# Nanobody design against a Filimonas response regulator

The target is a response regulator from Filimonas, possibly a single domain of it.

Target sequence: MDTAHSEKKRILIIEDDTDECDLMAEHFSRYFRISGFVDNYDELMHLIQPEQPPQLILTSLNLPRKNGLEILQELKSNKNLQQIPVIIMSVSFPDFLKTQAMQMGASACVDKPELYSNYATFCKDIYNLTMQ

Starting nanobody, numbered sequentially along the chain: QVQLVESGGGLVQAGGSLRLSCAASGSIFSFYSMGWYRQAPGKQRELVAVIKSDGRTRYADSVEGRSTISSDNAKNTVYLQLSSLKPEDTAVYYCNAQVIDRLTPGVRLLYWGQGTQVTVSS

Predicted structure:
């Protein structure tokens, strides 16, 4: 059946925009095993399974309550989660915030495309980053 | 846990029609979206059709005009009707669903079915 499923990295995505979640489900599922989407950090803990932790966390920068930098700080302060790579995504991602995120332990900072038609390329580019 | 089971695949002649069904079982609270995707040998999985809980639909260009996605919420089932089938429609067809978690509404769980083979002969 689908041995490609067992070889794909397990990812969790923190994104509260449900239309963007649809695009990510469509395009990221080519490369990753997505368990699901969460609106923020508090919800994230309900998806983390100790026996099968995520191998990558993708988070949007602009989120209500905790933003992506605050979420990054929480993840890197948690000794059970700090080893999980974190990529931060945003439509508007200033260079000074990318620099700050990298200093805080982000694995990458990426610009989301402004056009939904570009999401296929965006998702492929993120996959290529994780293959390095 | 939710399980998605596809059915309705099989061998069909070019020009024919097929109705695929995707039945969801388990602890289902509500769907955000359900969709059909396909993967031909040697190709990447691609969208066929999606239906959202608000009734919006989206179709791939390759099947627009000859496909219909619909849902029966009472049966937790989504259907894909394909007509004017072509040999290039040969693929494994997969159903997926984004299910809103009953206990944590900010969580949307993504499930995929195991797939059903569609083979279109000339």
């Amino acid at each position: 059946m689908d041995t490609a499923h067992s070889e794909k990295k397990r990812i969790l995505i923190i994104e509260d925009d449900t239309d963007e979640c649809d695009l990510m489900a469509e395009h990221f599922s080519r490369y990753f095993r997505i368990s699901g989407f969460v609106d923020n950090y508090d919800e994230l803990m309900h998806l983390i399974q100790p026996e099968q932790p995520p191998q990558l966390i993708l988070t949007s920068l602009n989120l209500p309550r905790k933003n992506g930098l605050e979420i990054l700080q929480e993840l890197k302060s948690n000794k059970n989660l700090q080893q999980i790579p974190v990529i931060i995504m945003s439509v508007s991602f200033p260079d000074f915030l990318k620099t700050q995120a990298m200093q805080m332990g982000a694995s990458a900072c990426v610009d989301k495309p402004e056009l939904y038609s570009n999401y296929a390329t965006f998702c492929k580019d993120i996959y290529n980053l994780t293959m390095q | 846990q939710v399980q998605l089971v596809e059915s309705g695949g099989g061998l069909v002649q070019a020009g024919g029609s097929l109705r695929l069904s995707c039945a969801a079982s388990g602890s289902i609270f509500s769907f955000y979206s359900m969709g059909w995707y396909r993967q031909a040998p040697g190709k990447q999985r691609e969208l066929v059709a999606v239906i959202k809980s608000d009734g919006r639909t989206r179709y791939a260009d390759s099947v627009e005009g000859r496909s219909t996605i619909s849902s029966d919420n009472a049966k937790n089932t989504v259907y894909l009707q394909l007509s004017s089938l072509k040999p290039e429609d040969t693929a494994v067809y997969y159903c997926n669903a984004q299910v809103i978690d009953r206990l944590t509404p900010g969580v949307r769980l993504l499930y995929w079915g195991q797939g059903t083979q569609v083979t279109v002969s000339s």

All structures and binding effects here are model predictions, and experiments could show something different.

## 1. Position 110

This mutant has phenylalanine in place of Leu110, a CDR3 residue that rests against target Ala25 and Ile34 and shares a backbone hydrogen bond with Ser35. According to the prediction, the mutation makes the binder much better at holding the target.

The ring keeps those contacts and also covers target Ser35, Gly36 and Phe37, probably filling a largely nonpolar patch more fully. The pose shifts too, trading several polar contacts with target Asp19 and Asp22 for new framework contacts, so the gain may not be purely local. This becomes the working design.

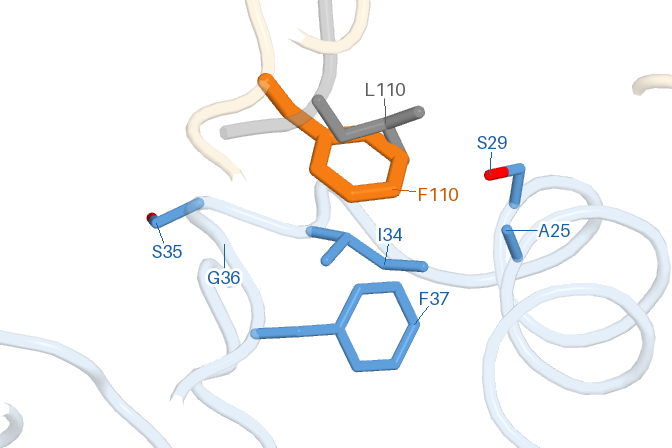
Phenylalanine (orange) in place of Leu110 (gray), with target Ala25, Ser29 and Ile34 through Phe37 (blue). These views use one predicted model apiece and draw its polar contacts as dashes; the discussion ignores those that don't recur across predictions.

## 2. Positions 32, 108, 109 and 110

Arginine replaces Tyr32, lysine Arg108, aspartate Leu109 and tyrosine Phe110. Tyr32 and Arg108 both engage target Thr18 and Asp22, Leu109 touches target Leu47, and Phe110 covers the nonpolar patch. Relative to the working design, the set seems to strongly disfavor predicted complex formation.

No reliable pose emerges, and no single mutation can be blamed. The set is dropped.

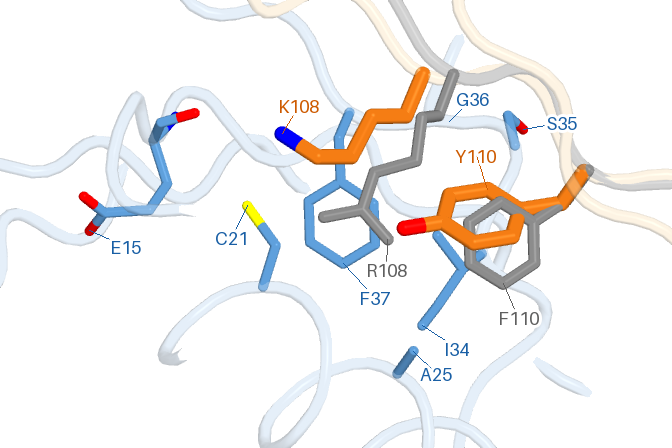
Tyr110 and Lys108 overlaid on the earlier pose, near target Glu15, Cys21, Ala25 and Ile34 through Phe37.

## 3. Position 32

Threonine goes in place of CDR1 Tyr32, which lies against target Thr18 and hydrogen-bonds to Asp22. Set against the working design, this mutant is a far weaker predicted binder.

Its placement is uncertain, but threonine is probably too short to bridge the same gap. Tyr32 stays.

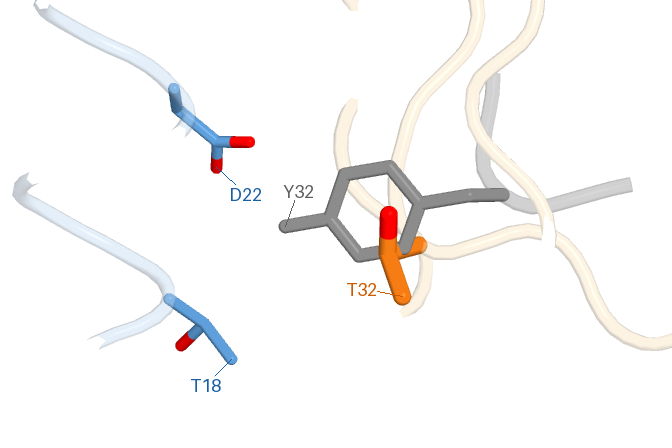
Threonine in place of Tyr32, with target Thr18 and Asp22.

## 4. Position 104

Tyrosine goes in place of CDR3 Thr104, which touches target Glu43. The prediction flags a possible affinity gain.

The ring reaches target His46 as well, and this wider contact may explain the gain, although binder Tyr32 loses its packing against Thr18. The mutant becomes the working design.

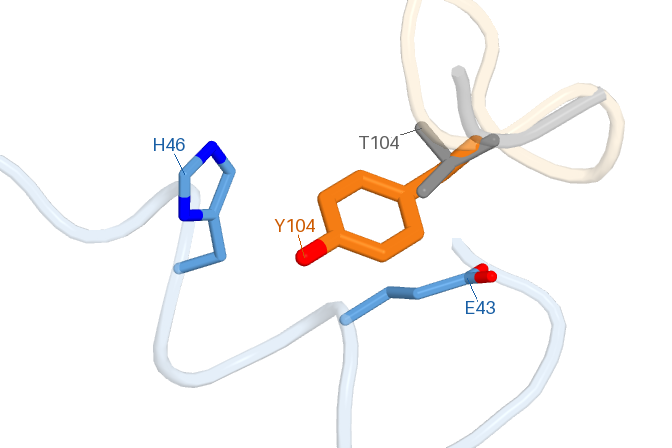
Tyrosine in place of Thr104, with target Glu43 and His46.

## 5. Position 104

Serine in place of Tyr104 removes the ring lying on target Glu43 and His46. Compared with the working design, it is predicted to roughly preserve affinity.

Serine hydrogen-bonds to both residues, and binder Tyr32 regains target Thr18. Polar bonds apparently make up for the lost packing. The working design keeps Tyr104.

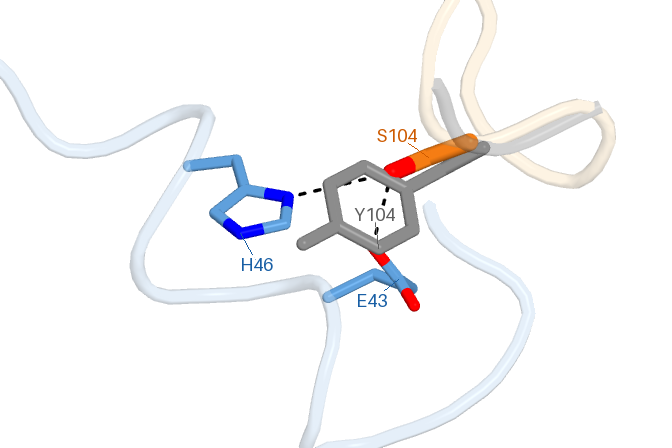
Serine in place of Tyr104, with target Glu43 and His46.

## 6. Positions 32, 98, 104 and 106

Lysine replaces Tyr32, arginine Gln98, alanine Tyr104 and isoleucine Gly106. Between them the tyrosines contact target Asp22, Glu43 and His46, while Gln98 and Gly106 only graze the surface around Phe37. According to the prediction, these mutations make the binder much worse at holding the target.

The complex has no dependable pose. Losing two rings while enlarging two other side chains could be responsible. None is kept.

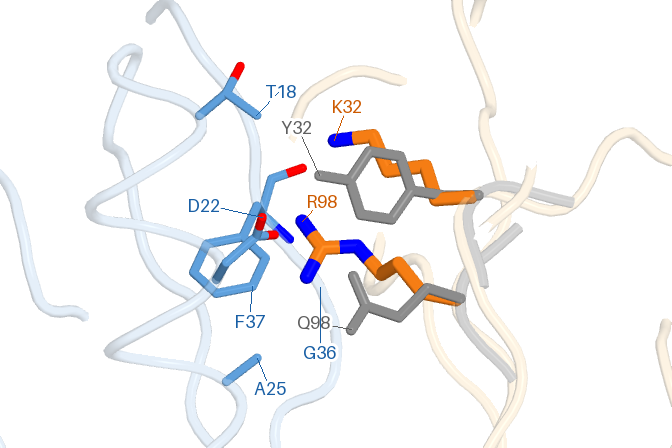
Arg98 and Lys32 overlaid on the earlier pose, near target Thr18, Asp22, Ala25, Gly36 and Phe37.

## 7. Positions 101, 103, 104 and 110

Proline replaces Asp101, aspartate Leu103, serine Tyr104 and leucine Phe110. Asp101 brushes target Leu47, Leu103 has no lasting contact, Tyr104 meets Glu43 and His46, and Phe110 covers the nonpolar patch. Relative to the working design, the combination seems to favor predicted complex formation.

Ser104 hydrogen-bonds to target Glu43, and Leu110 touches Ile34 and Phe37 while keeping the Ser35 backbone bond. Pro101 and Asp103 make no consistent contact. The contacts do not explain the gain; a change in the loop's preferred shape is one possibility. All four mutations enter the working design.

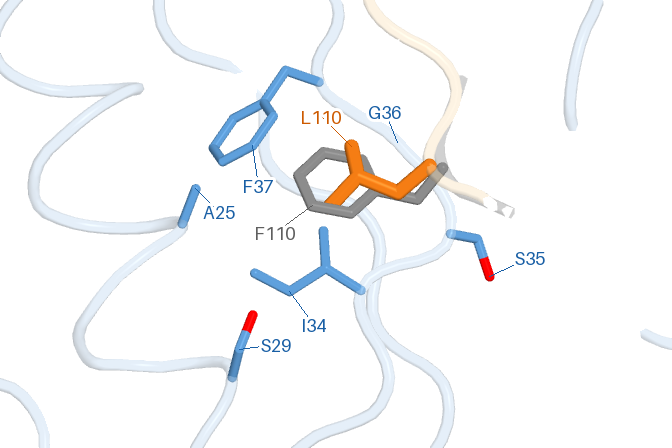
Leucine in place of Phe110, with target Ala25, Ser29 and Ile34 through Phe37.

## 8. Position 107

Tryptophan goes in place of CDR3 Val107, which nestles against target Val38 and Glu43. Set against the working design, the mutant is a much weaker predicted binder.

It cannot be placed reliably, perhaps because the indole is too large for the space. Val107 stays.

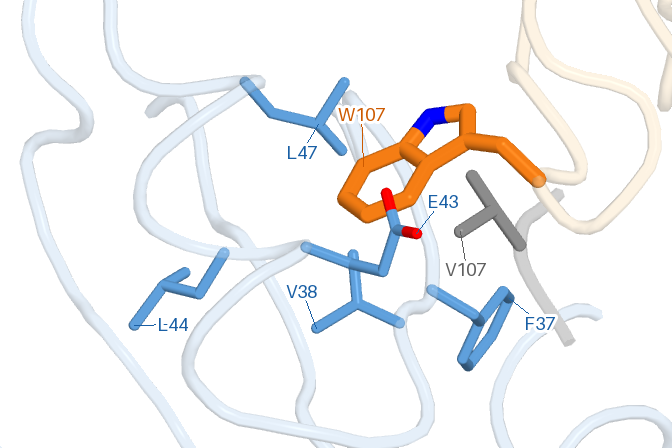
Trp107 overlaid on the earlier pose, near target Phe37, Val38, Glu43, Leu44 and Leu47.

## 9. Positions 52, 104, 109 and 110

Asparagine replaces CDR2 Lys52, threonine Ser104, aspartate Leu109 and phenylalanine Leu110. Lys52 forms a salt bridge with target Asp22, Ser104 bonds to Glu43, and the leucines contact target Leu47, Ile34 and Phe37. The prediction flags a possible affinity loss.

Phe110 again packs broadly, but Asn52 loses the salt bridge, and Thr104 and Asp109 only skim the target. These losses plausibly outweigh the added packing. The working design is unchanged.

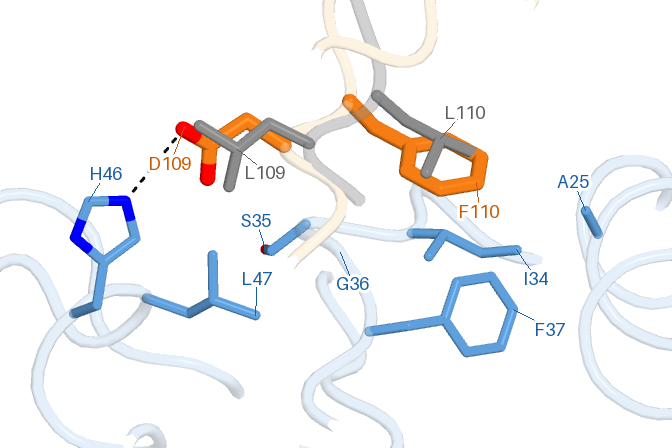
Phe110 and Asp109, with target Ala25, Ile34 through Phe37, His46 and Leu47.

## 10. Position 108

Phenylalanine goes in place of CDR3 Arg108, which forms a salt bridge with target Asp22, bonds to the Thr18 backbone, and meets Phe37 through packing and a backbone bond. Compared with the working design, this is predicted to reduce affinity sharply.

No trustworthy pose results, likely because a neutral ring cannot replace arginine's polar bonds. Arg108 stays.

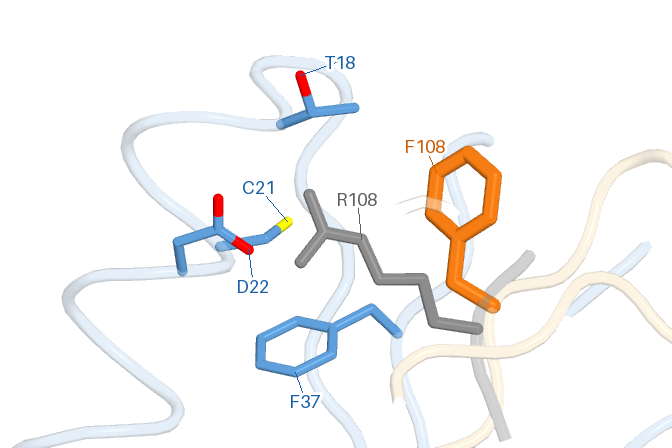
Phenylalanine in place of Arg108, with target Thr18, Cys21, Asp22 and Phe37.

## 11. Position 110

Lysine goes in place of Leu110, which sits against target Ile34 and Phe37. According to the prediction, it makes the binder far worse at holding the target.

The pose is unresolved, but burying a charge on this nonpolar patch is probably costly. Leu110 stays.

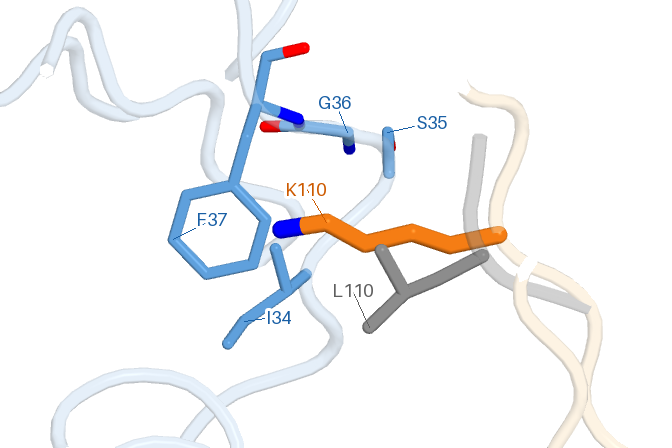
Lys110 overlaid on the earlier pose, near target Ile34 through Phe37.

## 12. Positions 32, 52, 107 and 108

Histidines replace Tyr32 and Val107, arginine replaces Lys52, and leucine Arg108. Val107 touches target Val38 and Glu43, and the other three converge on Asp22. Relative to the working design, the set seems to heavily disfavor predicted complex formation.

No convincing pose forms. Disruption around target Asp22 is a plausible cause, and the set is dropped.

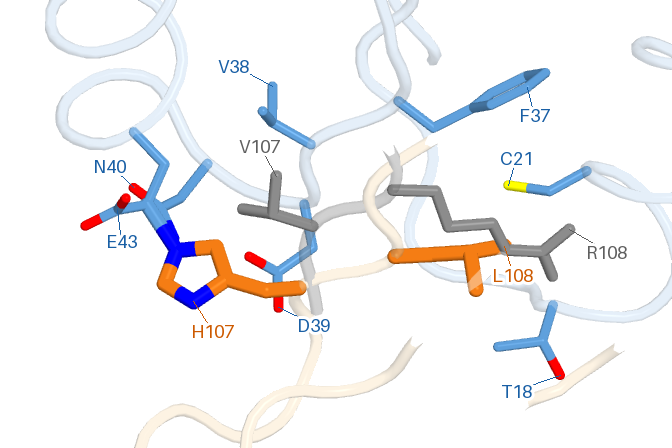
Leu108 and His107, with target Thr18, Cys21, Phe37 through Asn40, and Glu43.

## 13. Position 108

Lysine goes in place of Arg108, the partner of target Thr18, Asp22 and Phe37. Set against the working design, this mutant is a far weaker predicted binder.

Lysine keeps the Phe37 contacts but loses both the Asp22 salt bridge and the Thr18 bond. Some framework contacts with the target's N-terminus also disappear. Charge alone appears insufficient without arginine's reach and multiple hydrogen-bond donors. Arg108 stays.

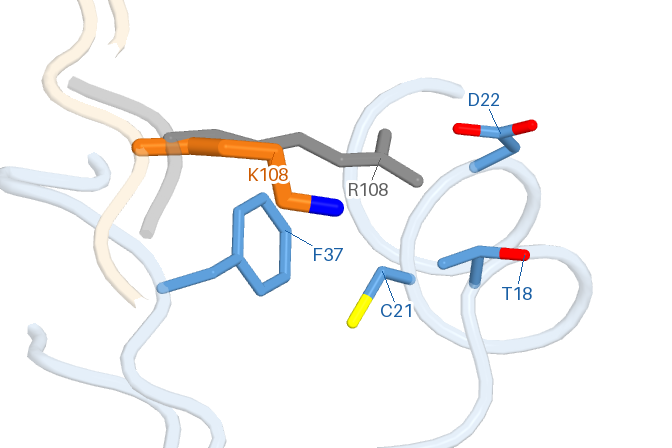
Lysine in place of Arg108, with target Thr18, Cys21, Asp22 and Phe37.

## 14. Position 32

Alanine goes in place of Tyr32, which contacts target Thr18 and Asp22. The prediction flags a possible large affinity loss.

Alanine makes no lasting contact. Binder Ser33 picks up a bond to Asp22 and the framework contacts rearrange, apparently without compensating for the missing ring and hydroxyl. Tyr32 stays.

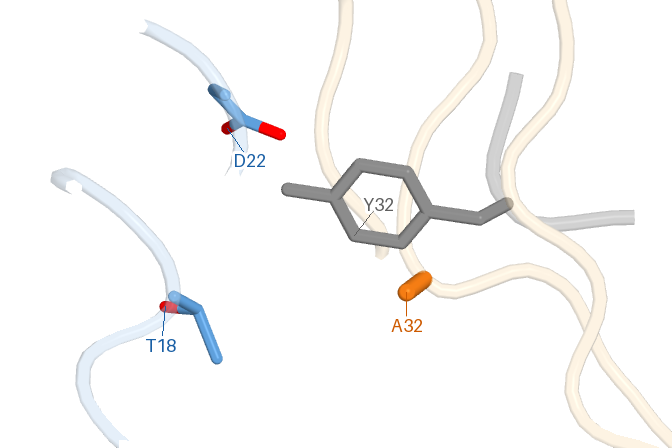
Alanine in place of Tyr32, with target Thr18 and Asp22.

## 15. Positions 32, 52, 58 and 108

Arginines replace Tyr32 and Lys52, tyrosine replaces CDR2 Arg58, and threonine Arg108. Arg58 forms a salt bridge with target Glu26, and the others bond to Asp22. Compared with the working design, the combination is predicted to reduce affinity greatly.

Its geometry is uncertain. The new arginines presumably cannot rebuild the original bonds to this acidic helix. None of the mutations is kept.

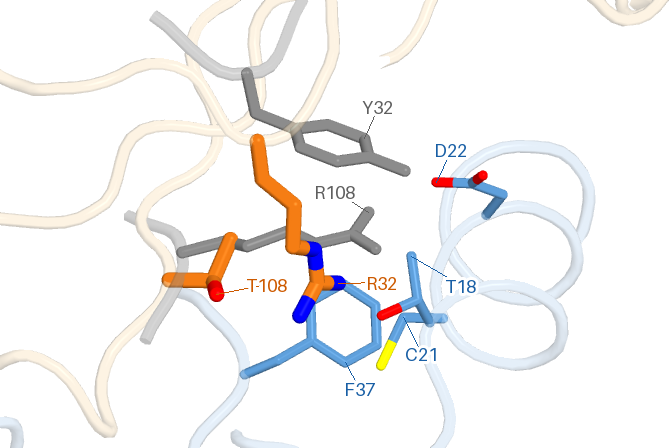
Thr108 and Arg32, with target Thr18, Cys21, Asp22 and Phe37.

## 16. Position 109

Asparagine goes in place of CDR3 Leu109, which leans on target Leu47. According to the prediction, it makes the binder much worse at holding the target.

There is no reliable pose, but a polar amide is probably a poor partner for the target's leucine. Leu109 stays.

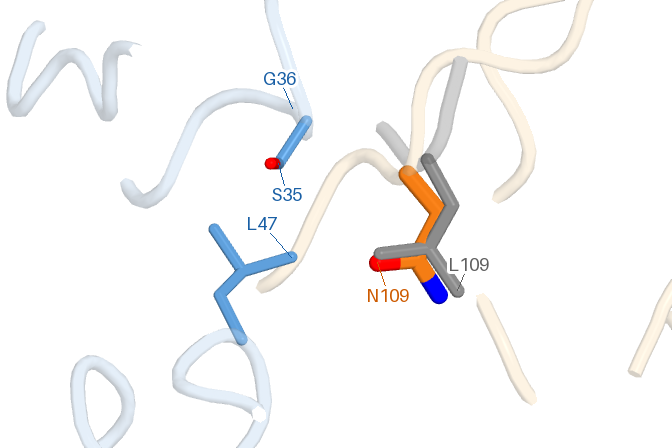
Asparagine in place of Leu109, with target Ser35, Gly36 and Leu47.

## 17. Positions 32, 52, 109 and 110

Arginines replace Tyr32 and Leu109, tyrosine replaces Lys52, and glutamine Leu110. Tyr32 and Lys52 bond to target Asp22, while the leucines cover target Leu47, Ile34 and Phe37. Relative to the working design, the set seems to strongly disfavor predicted complex formation.

The binder finds no clear placement, possibly because polar and nonpolar anchors go together. The set is dropped.

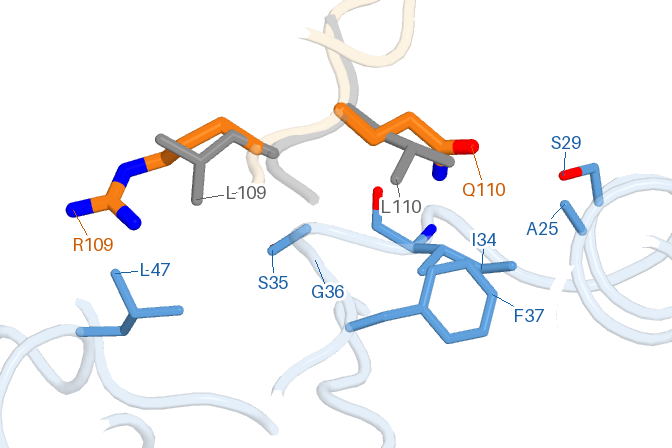
Gln110 and Arg109 overlaid on the earlier pose, near target Ala25, Ser29, Ile34 through Phe37, and Leu47.

## Final design and the target's preferences

The best design is mutant 7, predicted to bind far better than the start. Its net changes are Pro101, Asp103 and Ser104.

Final sequence: QVQLVESGGGLVQAGGSLRLSCAASGSIFSFYSMGWYRQAPGKQRELVAVIKSDGRTRYADSVEGRSTISSDNAKNTVYLQLSSLKPEDTAVYYCNAQVIPRDSPGVRLLYWGQGTQVTVSS

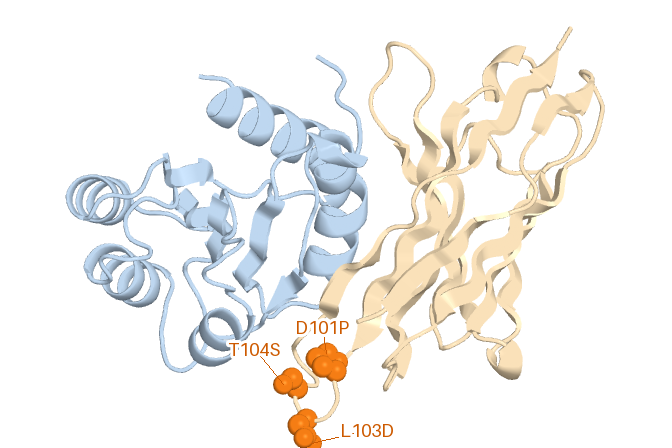
The final complex, with the target pale blue, the binder pale orange and side chains that differ from the start as orange spheres.

The predictions favor a specific polar network on the target's acidic helix: binder Tyr32, Lys52 and Arg108 around Asp22, with Arg58 on Glu26. Single mutations support tyrosine at 32 and arginine at 108, whereas Lys52 and Arg58 change only in combinations. The binder's framework adds contacts with the target's N-terminus and Ser29, which no mutation tests.

They also favor a CDR3 that pairs its backbone with target Ser35 and Phe37 and presents nonpolar side chains: compact valine at 107, leucine at 109, and leucine or phenylalanine at 110. Position 104 accepts serine or tyrosine against target Glu43. The changes to avoid, by these predictions, are shortening Tyr32, replacing Arg108 even with lysine, putting a very bulky residue at 107, and placing a polar or charged side chain at 109 or 110.